Designing a nanobody against an HPt domain

The target is an HPt domain-containing protein from Devosiaceae: MAVEPQVQLSQPSPQRPIDRVHLARQCLGDAHLEEEILRLFDTTIATYFDRLKLAESFDDLAANLHAIKGASVGVGAVSVAALARSMEAELRAGRPLRMEQVHDLGMAVEEVRGFIARFLAEAEG

The starting nanobody, numbered sequentially along its chain: QVQLQESGGGLVQAGGSLRLSCAASGGSLSFFVMAWFRQAPGKAREFAAGISTRTGSTDYEDSVKGRFTISRDNAKNTMYLQMNSLKPEDTAVYYCAAALFGFDPSDTNEDYYVYWGKGTQVTVSS

All structures and binding effects described here are computed, not measured.

Would changing the nanobody's T to V at position 55 in CDR2 and V to K at 114 in CDR3, where neither residue steadily touches the target, disrupt binding? Yes, predicted binding is severely disrupted. The model cannot place this variant reliably, and the old contacts do not explain why. The starting design remains the incumbent, the best so far.

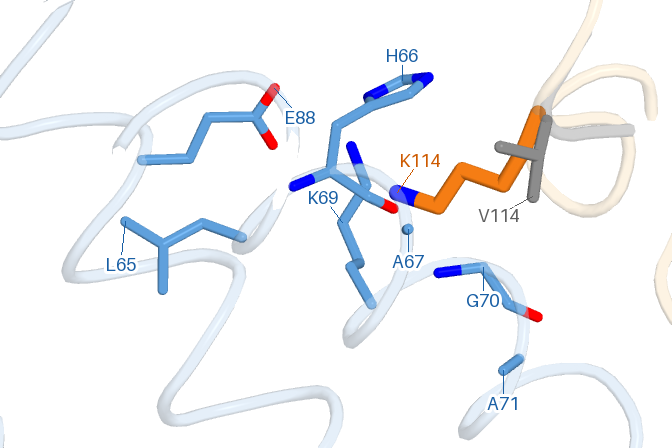
V to K at 114, overlaid on the earlier pose near target H66, K69 and G70, with the old side chain gray, the new one orange and target residues blue. The close-ups each come from a single predicted structure, whose polar contacts are dashed; some don't hold up in repeat predictions, and the text doesn't count them.

In CDR3, L100 grazes target A71 and F103 has no steady partner. Would L to Q at 100 with F to L at 103 make a stronger or weaker candidate? Stronger, the model suggests, and both changes are kept. The pose shifts: Q100 hydrogen-bonds to target Y48 and rests on A71, while L103 packs against target Q26, C27, L33 and I37 and forms a backbone hydrogen bond with Q26. Binder F31 and Y112 also gain contacts. Glutamine's amide offers bonding that leucine cannot, though either change could drive the gain.

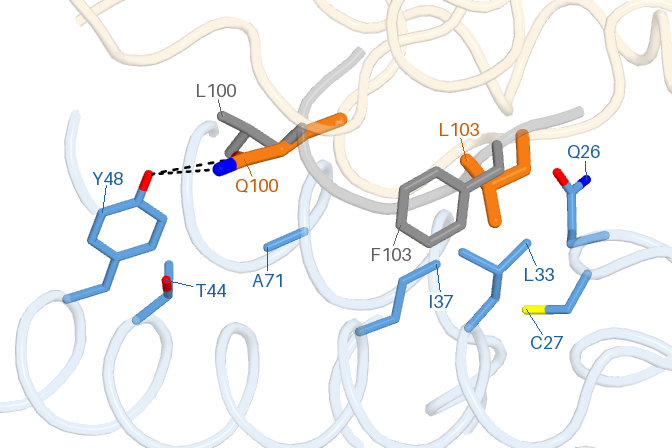
L to Q at 100 and F to L at 103, with target Q26, L33, Y48 and A71.

Binder F101 lies against target L40, F41, T44, A71, G74 and V75, and binder Y112 against V73. If built, would a variant with F to I at 101 and Y to F at 112 beat the incumbent? Probably not; it is predicted to fall far short. No reliable pose emerges. Isoleucine may cover this largely nonpolar patch less well than a flat ring, although losing the tyrosine hydroxyl could also matter.

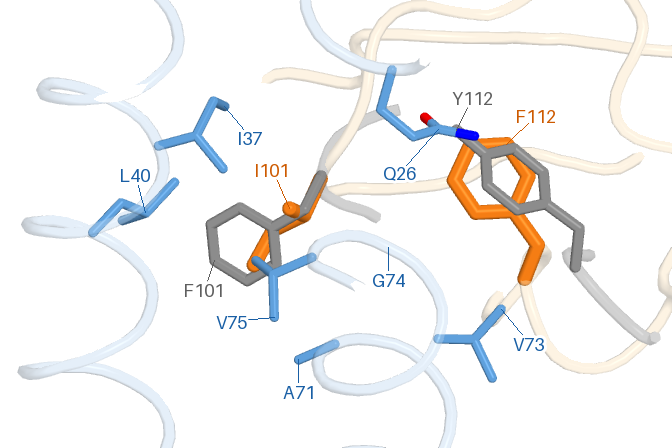
F to I at 101 and Y to F at 112, with target L40, A71, V73 and V75.

Should L to I at 103 with Y to N at 112 count as a gain of binding, given the leucine's packing from target Q26 to I37 and the tyrosine's on V73? No, a large loss is predicted. N112 still touches V73, but I103 keeps only the backbone bond to Q26, and binder R54 loses its salt bridge to target E36. Isoleucine branches closer to the backbone, which may spoil the fit.

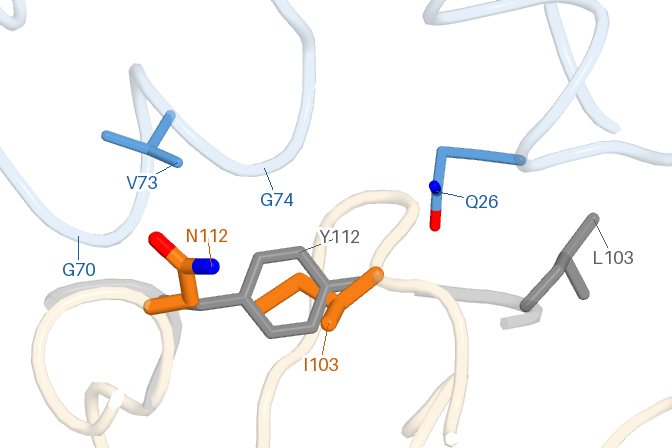
L to I at 103 and Y to N at 112, with the old binder overlaid on the new pose by target Q26 and V73.

Binder V114 now packs on target H66 and G70, its backbone hydrogen-bonded to H66. Would V to R at 114, with F to L at 101 on the nonpolar patch, disrupt binding? Yes, severely in the prediction, which finds no dependable pose. Leucine may be a poor stand-in for the ring, or arginine too long and charged for its site.

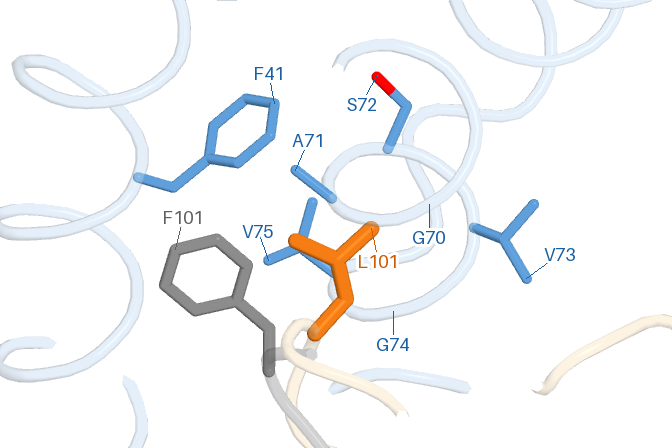
F to L at 101, overlaid on the earlier pose near target F41, A71 and V75.

Would D to N at 107, a CDR3 residue that brushes target Q26, and V to Q at 114, against H66 and G70, make a stronger or weaker candidate? Weaker, by the computation. N107 has no steady contact, and binder Y112 leaves target V73. Q114 keeps the backbone bond and G70 but stops packing on H66, hinting that a shorter side chain sits better there.

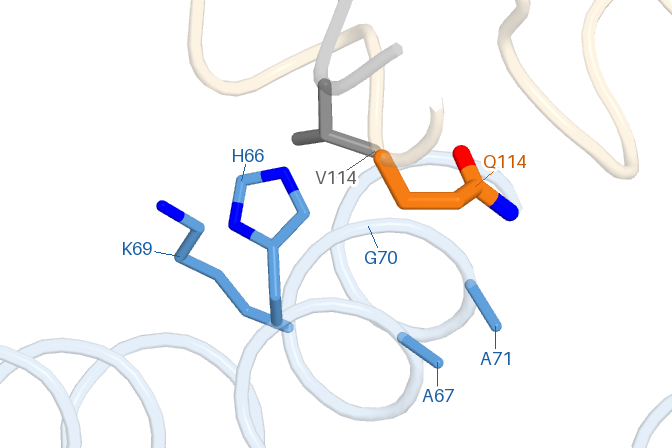
V to Q at 114, with target H66, K69 and G70.

In CDR1, F31 touches target E36, I37 and L40. Would F to M at 31, built together with V to I at 114 beside target H66 and G70, outdo the incumbent? Probably not; its modelled binding falls short. M31 misses L40, and I114 no longer packs on H66. Binder D111 gains a salt bridge to target K69, but Q100 and L103 each shed packing. Even modest extra bulk at 114 may be unwelcome.

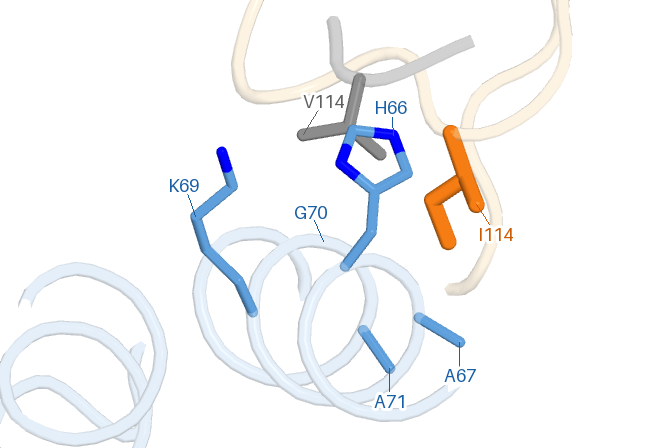
V to I at 114, with target H66, A67 and G70.

Is Q to S at 100 with F to I at 101 a gain-of-binding variant, when the old residues hold target Y48 and the nonpolar patch respectively? No, it is expected to lose heavily. The pose moves, S100 only skims target L40 and A71, and I101 packs on just I37 and G74. Serine is probably too short to reach Y48, and isoleucine leaves much of the patch uncovered.

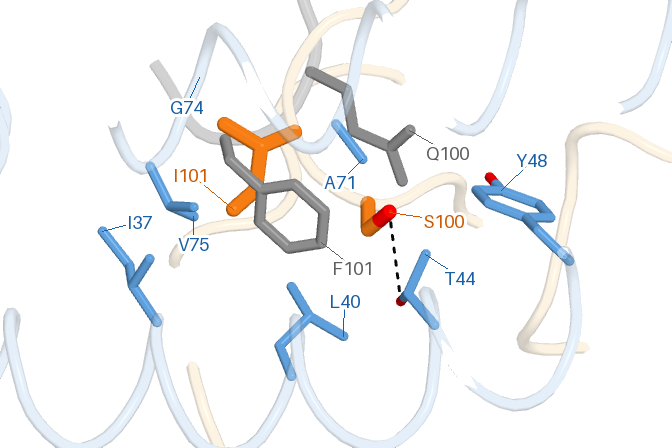
Q to S at 100 and F to I at 101, with target I37, Y48, A71 and G74.

Binder G102 only grazes target Q26, while F31 rests on E36, I37 and L40. Would G to R at 102 with F to L at 31 disrupt binding? No, predicted binding improves, and this becomes the incumbent. R102 hydrogen-bonds to target H22 and Q26 and packs on Q26 and G74, and binder F101 gains a backbone bond to Q26. L31 retains I37 and L40. Arginine's reach and hydrogen-bond donors are the likelier cause, though the changes are not separated.

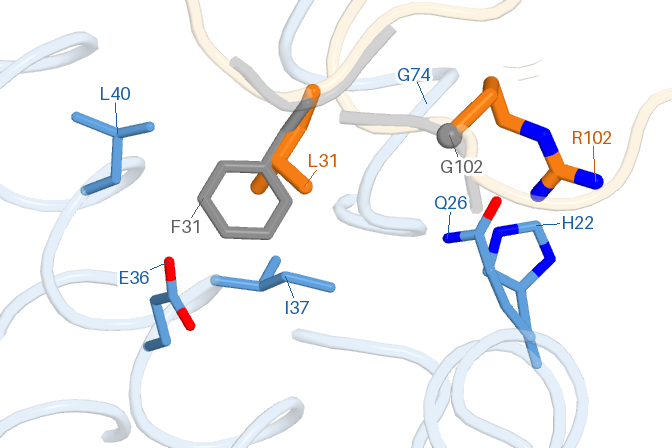
F to L at 31 and G to R at 102, with target H22, Q26, I37 and L40.

Would F to S at 101 and R to P at 102, replacing the ring on the patch and the arginine bonded to target H22 and Q26, give a stronger or weaker candidate? Far weaker, the model indicates, with no trustworthy pose. Serine offers little nonpolar surface, and proline cannot donate hydrogen bonds.

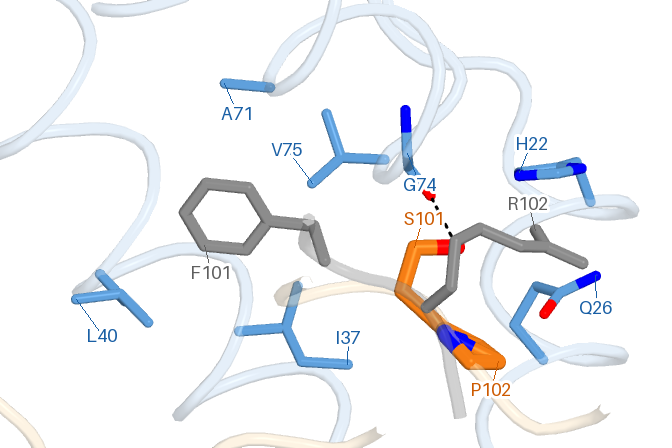
F to S at 101 and R to P at 102, with target H22, Q26, L40 and V75.

Would R to P at 102, at that H22 and Q26 site, beat the incumbent if built with D to Y at 111, a CDR3 residue that skims target V73? Probably not; predicted binding is far poorer. The pose is again unresolved, even with binder F101 intact. Suspicion falls on proline, which removes arginine's bonds and constrains the loop, but the tyrosine may contribute.

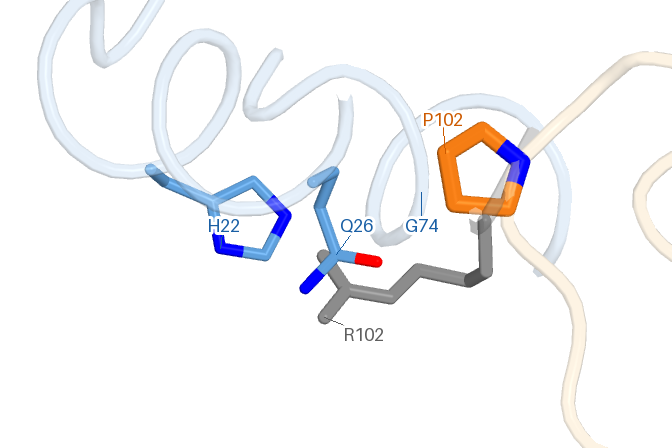
R to P at 102, with target H22, Q26 and G74.

In CDR2, R54 forms a salt bridge with target E36, while CDR3's Y112 leans on V73. Should R to F at 54 with Y to M at 112 be considered a gain of binding? No, a loss is computed. F54 packs on target L33 and M112 keeps V73, but the salt bridge goes, as does binder R102's bond to H22. Nonpolar contact may not make up for the charge pair.

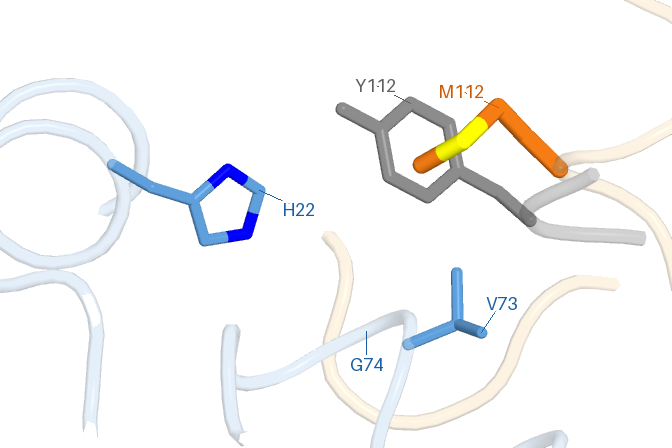
Y to M at 112, with target H22, V73 and G74.

Would L to F at 29, a CDR1 residue without steady contact, and L to Y at 103, against target Q26, C27, L33 and I37, disrupt binding? Yes, greatly, according to the model. F29 finds no partner. Y103 keeps the packing and hydrogen-bonds to target E36, yet the backbone bonds from binder 101 and 103 to Q26 vanish, along with R102's bond to H22. The larger ring may push the loop out of position.

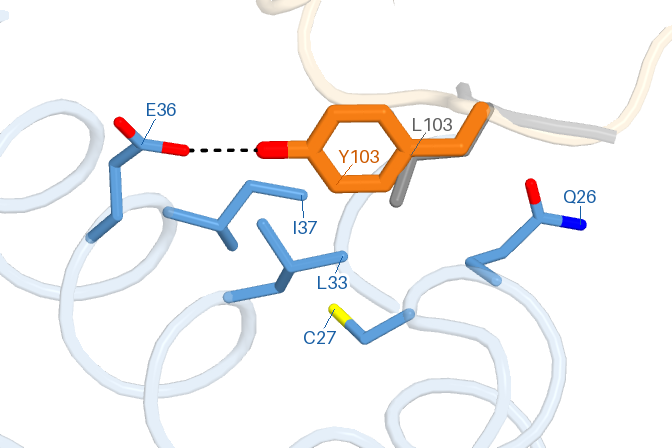
L to Y at 103, with target Q26, L33, E36 and I37.

Binder Q100 bonds to target Y48 and rests on A71, and D111 lightly touches V73. Would Q to V at 100 with D to L at 111 be stronger or weaker? Much weaker in the prediction, which cannot settle on a pose. Valine's side chain cannot hydrogen-bond to Y48, a plausible cause, though aspartate's charge is lost too.

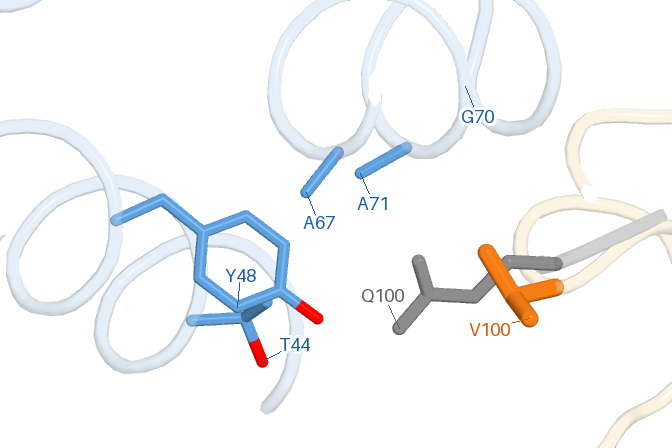
Q to V at 100, overlaid on the earlier pose near target T44, Y48 and A71.

Suppose L to R at 103, beside target C27, L33 and I37, were built with Y to F at 112, on V73: would it beat the incumbent? Probably not; it is expected to trail badly. No convincing pose is found. A charged group may suit leucine's mostly nonpolar surroundings poorly, but the change at 112 also appeared in an earlier large loss.

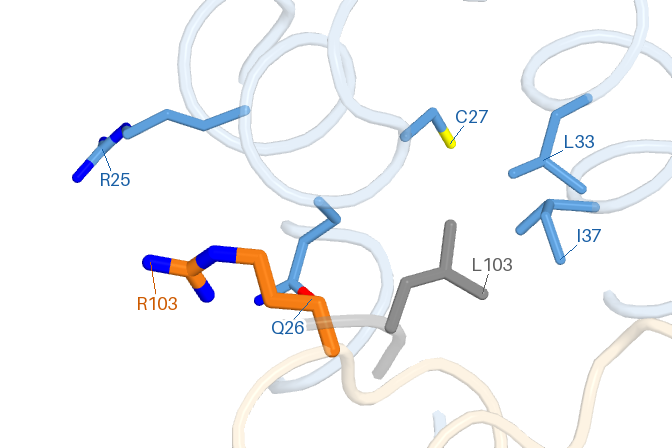
L to R at 103, with target Q26, C27, L33 and I37.

Binder L31 contacts target I37 and L40, and V114 contacts H66 and G70. Is L to F at 31 with V to T at 114 a gain-of-binding variant? Yes, a gain is predicted, and both changes carry forward. The restored F31 packs on target L33, E36 and I37. Binder R54 picks up L33 as L103 releases it, and F101 adds I37. T114 keeps all of valine's contacts, probably because it has a similar shape. The contacts do not reveal which change matters more.

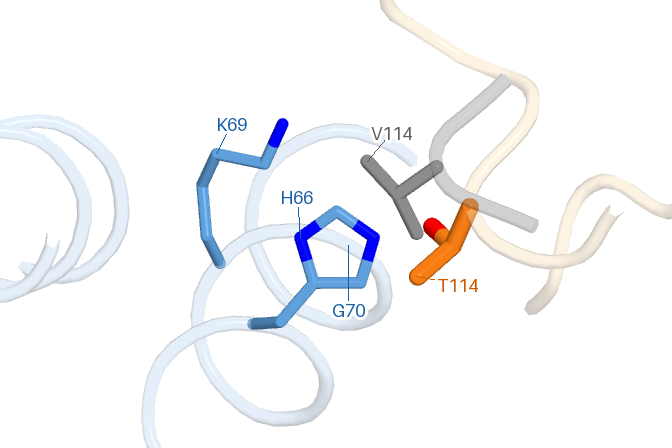
V to T at 114, with target H66, K69 and G70.

Would F to W at 31, on target L33, E36 and I37, and L to F at 103, packed on Q26 and C27, disrupt binding? Yes, modelled binding drops sharply. W31 trades L33 for L40, while F103 keeps its backbone bond but packs on L33 and I37 instead. Binder R54 leaves L33, and D111 loses a salt bridge with target R85. The larger side chains may crowd the same stretch of helix.

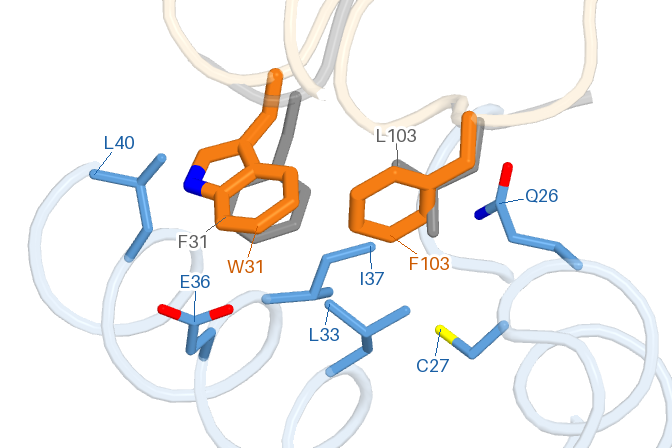
F to W at 31 and L to F at 103, with target Q26, L33, I37 and L40.

The best design overall carries L to Q at 100, G to R at 102, F to L at 103 and V to T at 114, with F31 back in place. It has a confidently modelled interface and is predicted to bind far better than the start: QVQLQESGGGLVQAGGSLRLSCAASGGSLSFFVMAWFRQAPGKAREFAAGISTRTGSTDYEDSVKGRFTISRDNAKNTMYLQMNSLKPEDTAVYYCAAAQFRLDPSDTNEDYYTYWGKGTQVTVSS

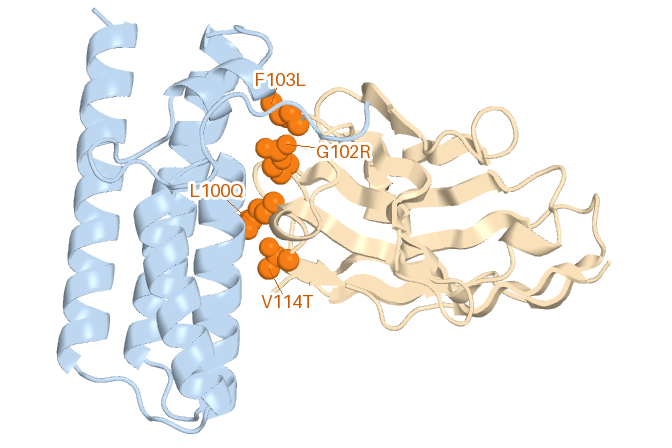
The final complex, with the target pale blue, the binder pale orange and side chains that differ from the start as orange spheres.

What does this target want from a binder? The predictions favor a CDR3 built around phenylalanine at 101, covering the target's largely nonpolar helical patch of I37, L40, F41, T44, A71, G74 and V75. Around it they favor glutamine at 100 to bond with target Y48, arginine at 102 to reach H22 and Q26, and leucine at 103 against Q26 and C27, with the backbone at 101 and 103 bonded to Q26. Supporting roles go to a compact threonine at 114 by target H66 and G70, tyrosine at 112 on H22 and V73, phenylalanine or leucine at 31 on I37, and the charges of binder R54 and D111, paired with target E36 and R85.

The predictions argue against replacing the ring at 101, proline at 102, side chains at 100 that cannot bond to Y48, aromatic, charged or beta-branched residues at 103, and anything larger than valine at 114. Because every variant carries paired changes, these preferences are inferences rather than isolated effects.